# A nanobody against a Streptomyces nucleotidyltransferase domain

The target was a nucleotidyltransferase domain-containing protein from Streptomyces.

Target sequence: MITPDGARLVREHTVYSCVMGSRAFGLATAGSDTDRRGVFLAPTPLFWGFTKPPSHVEGPAEEQFSWELERFCELALRANPNVLECLHSPLVERIDATGRELVALRSAFLSRS

Starting nanobody, numbered sequentially along the chain: DVQLVESGGGLVQPGGSLRLSCAASGRTSGIYYVGWFRQAPGKAREFVVAIYNDDRTVDAVSLEGRFTISRDNAKNTVYLQINSLRPEDTAVYYCASSSREPTGPVRRPRNYDYWGQGTLVTVSS

Modelled complex:
């Protein structure tokens, strides 16, 4: 049985990552936190290992928070403001093909709200 | 409507141990996570450790694992075990809870809905 490693999931399987809060909007000061939000998609073998991936991971950076993709979409469909704001961040730090598909769906999430 | 009451604070010697309790009442079935914070005189409130309702924990890296959180669901109580106490651990310790689904780091005080009154821990030098 493979025990999920949250830091490894975020490091190796993040499909989208952005900066939010004051730094994202150009209001940062020397004391401002760098709020990072991400979305990860756990590899298929992890699901077959009898252990579901966690719905979210804190870290590895102090103000970093990442959702598992399915959970992220569930929250977006329920119009969760934090998740929707994340998809509209002006400061995208990581994005792959899956992440671009997720961002492309953001207007569909808003129309459901 | 969750009420939180901390207890177990007091005067301890350096190197000692102490267990704080956070008893929850009210709508406790809706709690997603409970966290401990502390505030030393003249300093900002600081995150210590938190526990989710699925028993995952998050702790402050700077505290070197000396702080352990646990939960007894039958008593609606969360505990903070503090080991190897140092004079810099002197602070008022607060527990806090959230009934909102996690959408940000539990180390942020603004992600908590309900706060206890605090319990004082004093470590004599």
């Amino acid at each position: 049985m493979i025990t999920p490693d949250g830091a490894r999931l975020v490091r190796e399987h993040t499909v989208y990552s952005c900066v939010m809060g004051s730094r994202a909007f150009g209001l940062a000061t020397a004391g401002s936190d760098t709020d990072r939000r991400g979305v990860f998609l756990a590899p298929t073998p992890l699901f077959w290992g009898f252990t579901k991936p966690p719905s979210h991971v804190e870290g590895p950076a102090e103000e970093q928070f990442s959702w598992e993709l399915e959970r992220f979409c569930e929250l977006a469909l329920r119009a969760n403001p934090n998740v929707l704001e994340c998809l509209h961040s002006p400061l995208v730090e990581r994005i792959d093909a899956t992440g671009r598909e997720l961002v492309a769906l953001r207007s569909a999430f808003l129309s459901r709200s | 409507d969750v009420q939180l009451v901390e207890s177990g604070g007091g005067l301890v010697q350096p190197g000692g141990s102490l267990r704080l309790s956070c008893a929850a009442s009210g709508r406790t079935s809706g709690i997603y996570y409970v966290g401990w914070f502390r505030q030393a005189p003249g300093k900002a409130r600081e995150f210590v450790v938190a526990i989710y309702n699925d028993d995952r924990t998050v702790d402050a890296v700077s505290l070197e694992g000396r702080f352990t959180i646990s939960r007894d669901n039958a008593k609606n109580t969360v505990y903070l075990q503090i080991n190897s106490l140092r004079p810099e651990d002197t602070a008022v310790y607060y527990c806090a809870s959230s009934s909102r689904e996690p959408t940000g780091p539990v180390r942020r005080p603004r992600n908590y809905d309900y706060w206890g009154q605090g319990t004082l821990v004093t470590v004599s030098s």

Every structure and outcome here was computed, and none rests on a binding measurement.

## CDR2 and the middle of CDR3

The first round made two swaps, R56Y+G104A. The nanobody's Arg56 had hydrogen-bonded to the side chain and backbone of target His56, while Gly104 only grazed target Arg37 and Phe65. The prediction was essentially unchanged, so the starting design remained the baseline. Tyr56 bonded to the backbone of target Glu58 instead, perhaps an even trade, and Ala104 stayed at the fringe of contact.

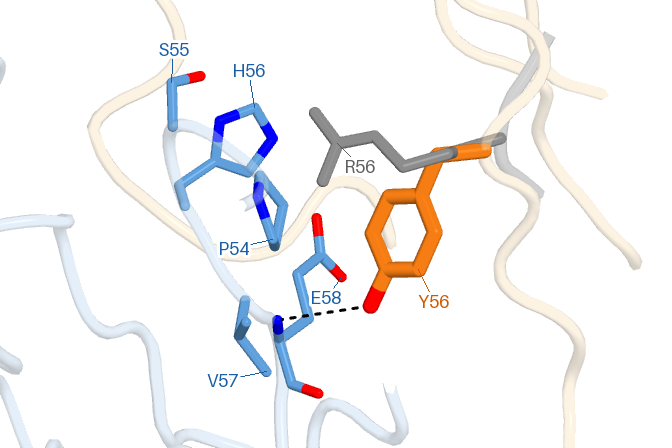
R56Y beside target His56, Val57 and Glu58, with the old side chain in gray, the new one in orange and target residues in blue. Dashes in these pictures mark polar contacts in a single prediction; a bond that most other predictions lack is treated as absent in the text.

Next came T103Y alone. Thr103 had rested against target Trp67 and Asn82, with a hydrogen bond to the latter. This too scored level with the baseline and was set aside. Tyr103 lost that bond but kept both neighbors, leaned on target Arg37 and bonded to it through its own backbone. Gains and losses may have cancelled.

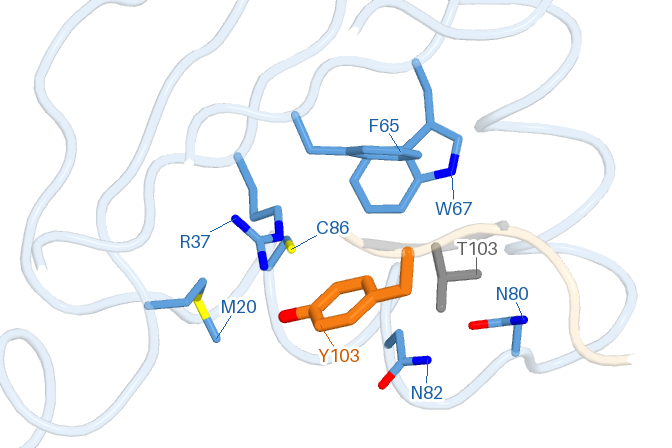
T103Y among target Arg37, Phe65, Trp67 and Asn82.

R56F+R107K changed the arginine facing target His56, together with Arg107, which lay along target Glu62, salt-bridged to it and bonded to its backbone. The pair came out behind in the prediction. The complex could not be modelled reliably, leaving no new contacts to read. Phenylalanine has no side-chain hydrogen bonds to offer and lysine has fewer than arginine, so either could have contributed.

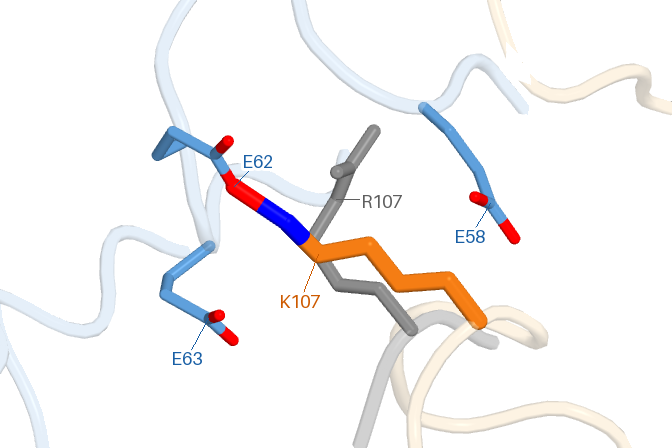
R107K near target Glu58, Glu62 and Glu63.

Round four combined T103Y+G104A, replacing the threonine at target Trp67 and Asn82 and the lightly engaged glycine next to it. The predicted effect was positive, and this became the baseline. Tyr103 again sat against Trp67 and Asn82 with its backbone bonded to Arg37, while Ala104 brushed target Arg37, Glu58 and Phe65. Neither swap had brought a gain in its earlier setting. Possibly alanine, being less flexible than glycine, steadied the loop in a shape that suited the tyrosine.

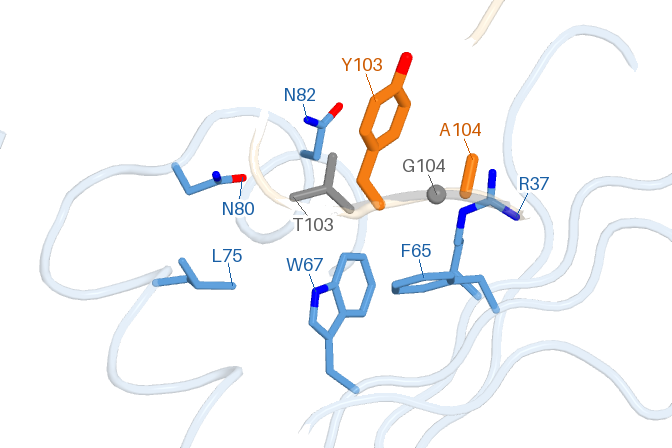
T103Y+G104A with target Arg37, Phe65, Trp67 and Asn82.

Y103N+V106K then replaced that tyrosine along with Val106, whose backbone bonded to target Glu58. The modelled interaction got weaker. Lys106 added a salt bridge to Glu58, and Asn103 hydrogen-bonded to target Asn82 but no longer reached Trp67. Losing the aromatic surface or accommodating a long lysine may have cost more than the polar contacts returned.

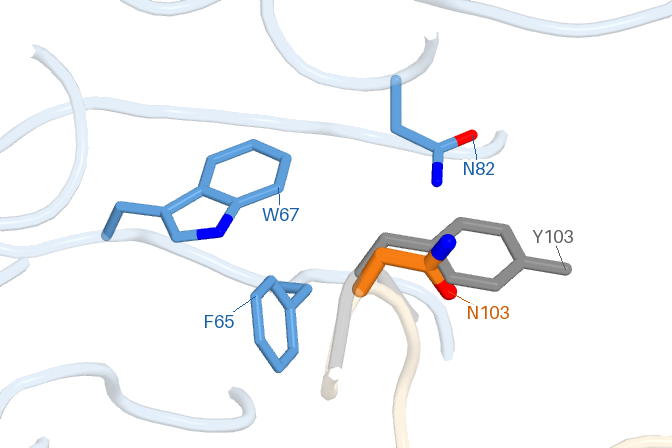
Y103N beside target Phe65, Trp67 and Asn82.

V106S revisited the valine alone, still tied to target Glu58 only through its backbone. It scored above the baseline and was carried forward. Ser106 kept the backbone bond and added one from its hydroxyl, while the nanobody's Arg108 picked up a salt bridge to target Asp35, though it also sat near the like-charged Arg37. A small hydrogen-bond donor probably suited the glutamate better than valine's methyl groups did.

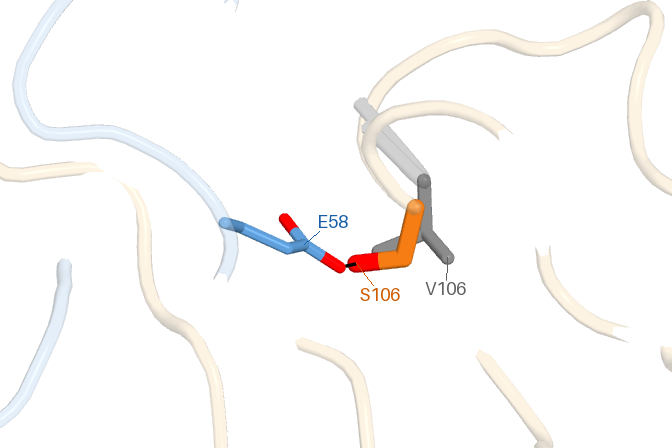
V106S next to target Glu58.

## Around target His56 and Phe65

Y52H altered a CDR2 tyrosine that lay against target His56 and hydrogen-bonded to both His56 and Glu58. The predicted effect was strongly negative, and no dependable binding geometry emerged. Histidine is aromatic and polar too, but was plausibly too short to span those partners.

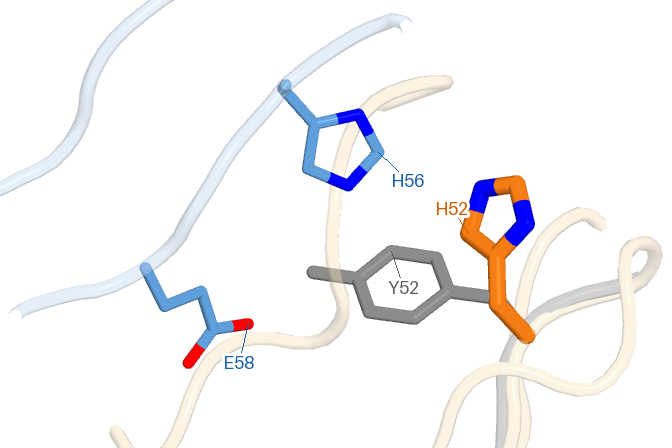
Y52H overlaid on the baseline pose, with target His56 and Glu58.

The next round was P102A+R107N. Pro102 nestled against target His56 and Phe65, with a backbone bond to Trp67, and Arg107 held its salt bridge to target Glu62. This variant fell far behind in the prediction and could not be placed with confidence. It gave up both a rigid, nonpolar ring and a complementary charge, and their costs could not be separated.

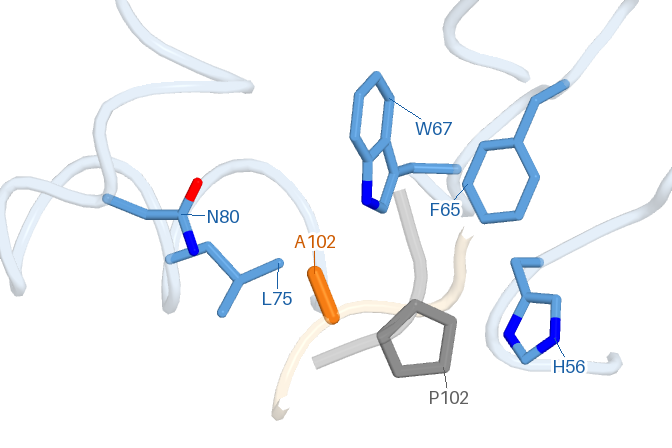
P102A overlaid on the baseline pose, near target His56, Phe65 and Trp67.

P102R+R107H took the same proline and arginine, with the same contacts, in a different direction. Again the design scored far below the baseline, with its placement uncertain. Since small and large replacements for Pro102 had fared alike, the likely problem was what both rounds removed: the proline, the arginine or both.

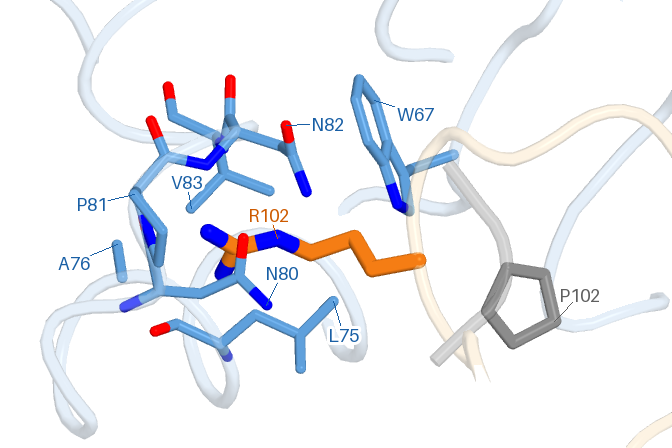
P102R overlaid on the baseline pose, near target Trp67, Leu75, Asn80 and Asn82.

A104Y put a large ring in place of the alanine that skimmed target Arg37, Glu58 and Phe65. The modelled interaction got much weaker. Tyr104 still made only glancing contact with Arg37 and Phe65, so the contacts offered little explanation. The loop may have had no room for the ring in its preferred shape.

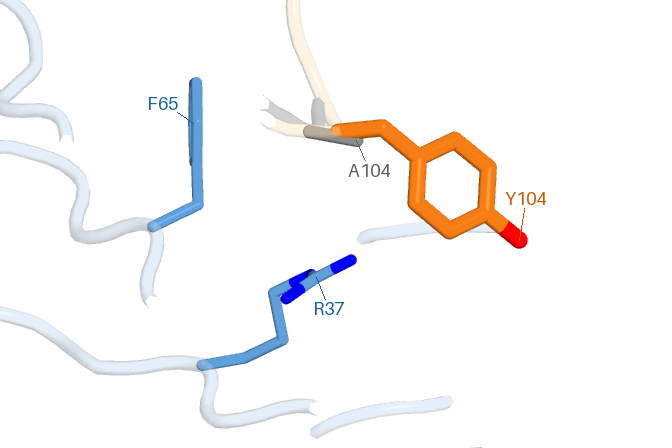
A104Y beside target Arg37 and Phe65.

R56F+A104G restored glycine at that lightly touching position and replaced Arg56, which now lay against target Pro54 as well as bonding to His56. The design came out well behind in the prediction. Phe56 touched Pro54 and His56 without hydrogen bonds, and new contacts elsewhere, from nanobody Asp59 to target Met1 and from Arg108 to target Asp33, hinted at a shifted fit. Lost bonds, a looser CDR3 or both could have been responsible.

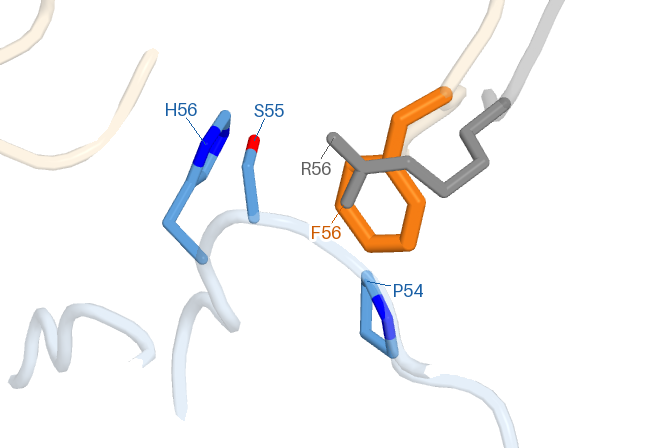
R56F beside target Pro54, Ser55 and His56.

## The charged patch around target Glu63

R108E reversed the charge of an arginine that salt-bridged to target Asp35 and Glu63 while sitting near Arg37. The prediction hardly moved, and the baseline stood. Glu108 lost the bridges and lay close to the like-charged Asp35, while the nanobody's Tyr52 gained contact with target Glu58. In a patch of mixed charge, either sign may have met both attraction and repulsion.

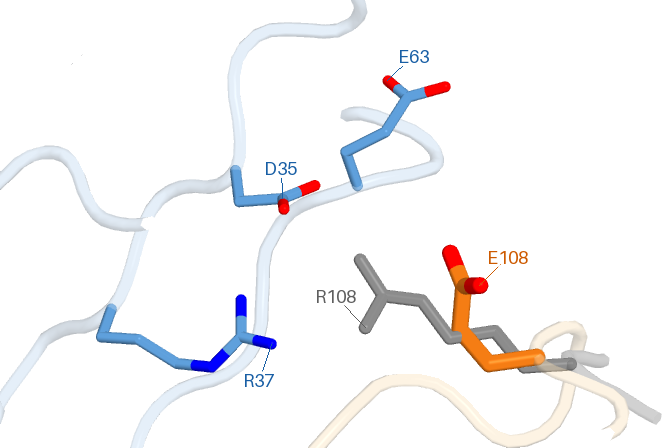
R108E among target Asp35, Arg37 and Glu63.

P105G+R108V changed that same arginine and Pro105, which rested on target Glu63 and Phe65. The predicted effect was heavily negative, with no trustworthy model of the complex. Because position 108 had tolerated charge reversal, suspicion fell on trading a rigid proline for flexible glycine, although valine's own effect was never isolated.

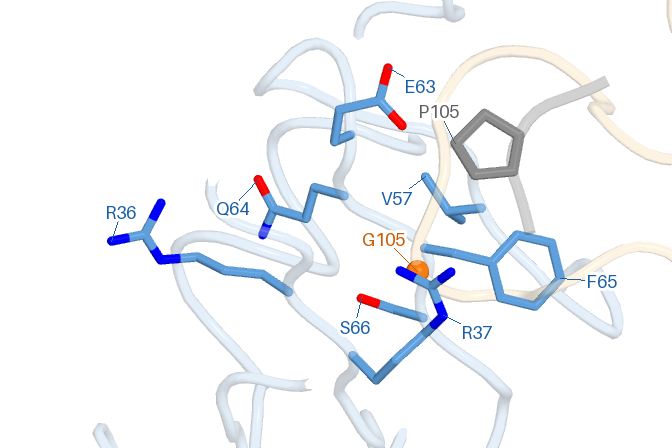
P105G overlaid on the baseline pose, near target Arg37, Glu63, Gln64 and Phe65.

## The target strand from His56 to Glu58 and its flanks

Round fourteen was R56Y+R110N. Arg56 still engaged target Pro54 and His56, whereas Arg110 had no lasting contact with the target. The pair came out ahead in the prediction and became the baseline. Tyr56 lay along target Pro54, His56 and Val57 and bonded to the backbone of Glu58. The nanobody's Asp54 gained a bond to the backbone of target Ser55, Pro102 lost its bond to Trp67, and Asn110 made no steady contact. A ring covering the strand with its hydroxyl anchored was an appealing explanation, but R56Y had brought no gain in round one, so the altered CDR3 or the removal of Arg110's charge may also have mattered.

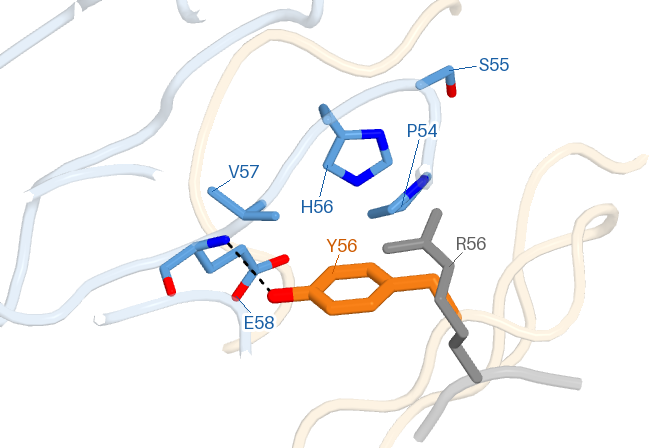
R56Y along target Pro54, His56, Val57 and Glu58.

V58N+A104L replaced the nanobody's Val58, which leaned on target Glu58, and the marginally contacting Ala104. It scored far below the baseline and yielded no reliable pose. Bulk at 104 would fit the earlier tyrosine result, but losing valine's nonpolar contact could also have hurt.

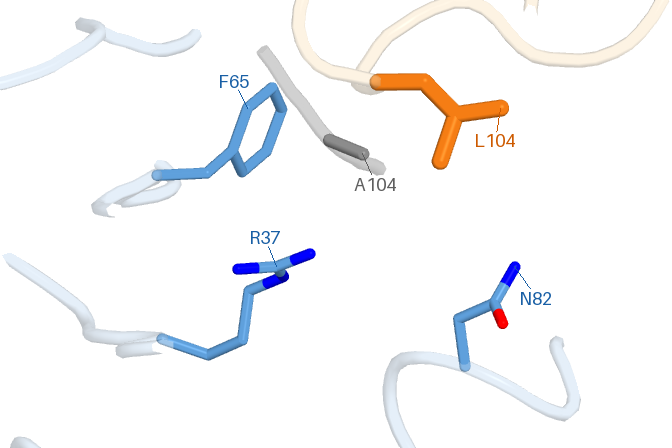
A104L overlaid on the baseline pose, near target Arg37, Phe65 and Asn82.

Y52R returned to the tyrosine linking target His56 and Glu58. The modelled interaction weakened. Arg52 lay against His56 and bonded to its side chain and backbone, but missed Glu58 despite the opposite charge. Nearby, the nanobody's Asp54 lost its bond to Ser55, and Tyr56 lost contact with Pro54 and His56. Together with the histidine result, this suggested that tyrosine's particular reach and shape helped organize CDR2 on the strand.

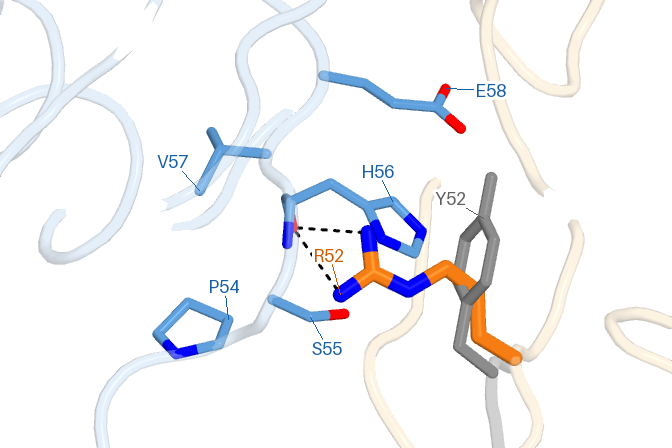
Y52R beside target Ser55, His56 and Glu58.

D54Y+E101H changed Asp54, bonded to the backbone of target Ser55, and Glu101, which salt-bridged to target Arg71 and touched Leu75. The variant finished far behind in the prediction, and its position on the target was unresolved. Both swaps removed a carboxylate that had a partner, so either might have accounted for the drop.

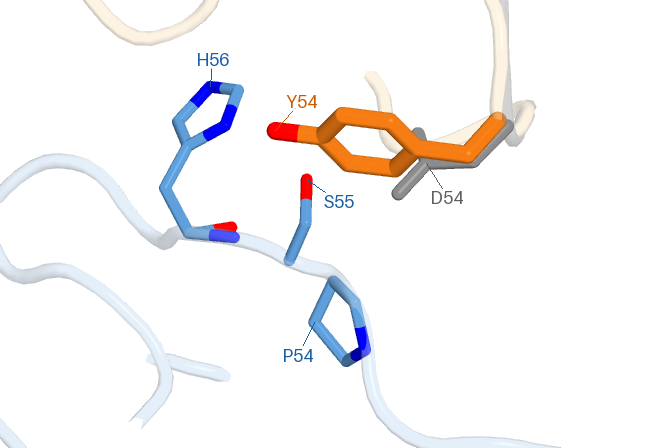
D54Y overlaid on the baseline pose, near target Pro54, Ser55 and His56.

P105L replaced the proline resting against target Glu63. The predicted effect was negative. Leu105 touched target Glu58 as well as Glu63, but the nanobody's Arg107 lost its salt bridge and side-chain packing with Glu62, bonding to that residue's backbone instead. As the glycine variant had hinted, proline probably helped set the loop's shape, which extra nonpolar contact could not replace.

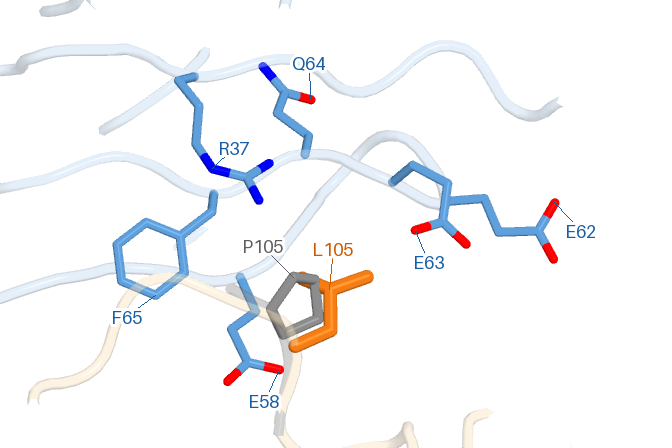
P105L among target Glu58, Glu62, Glu63 and Phe65.

## What this target wants from a binder

The best design was the round-fourteen baseline, carrying R56Y+T103Y+G104A+V106S+R110N. It scored far above the starting nanobody, although its interface was predicted with only moderate confidence.

Final sequence: DVQLVESGGGLVQPGGSLRLSCAASGRTSGIYYVGWFRQAPGKAREFVVAIYNDDYTVDAVSLEGRFTISRDNAKNTVYLQINSLRPEDTAVYYCASSSREPYAPSRRPNNYDYWGQGTLVTVSS

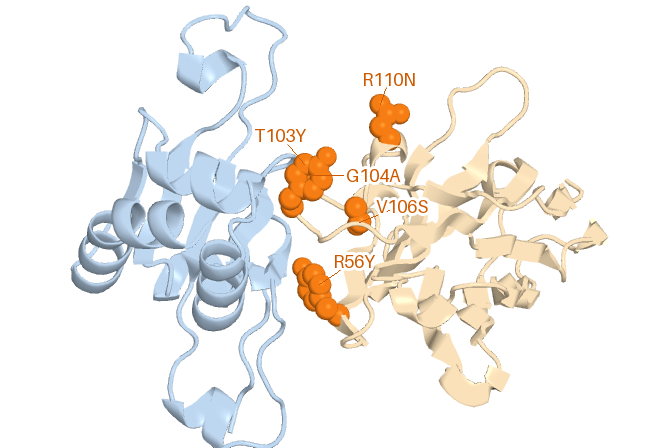
The final complex, with the target in pale blue, the nanobody in pale orange and side chains that differ from the start as orange spheres.

The predictions favored a binder that gripped the target strand from His56 to Glu58 with both loops. In CDR2 that meant tyrosine at 52, bonding to His56 and Glu58, and, with less direct evidence, tyrosine at 56, flanked by Asp54 and Val58. In CDR3 it meant a small hydroxyl side chain, serine, at 106 facing target Glu58.

The middle of CDR3 did best with Pro102 against target His56 and Phe65, Tyr103 by target Asn82 paired with a small Ala104, and Pro105 against target Glu63. The best design also kept Glu101 opposite target Arg71 and Arg107 opposite target Glu62 and Glu63, though these were only ever changed in pairs with other positions. Position 108 tolerated either charge, and 110 made no steady contact.

The predictions argued against replacing Tyr52, adding bulk at 104 or giving up the prolines, and every design with phenylalanine at 56 fell behind. They gave little reason to chase an extra salt bridge at the expense of the loops' fit.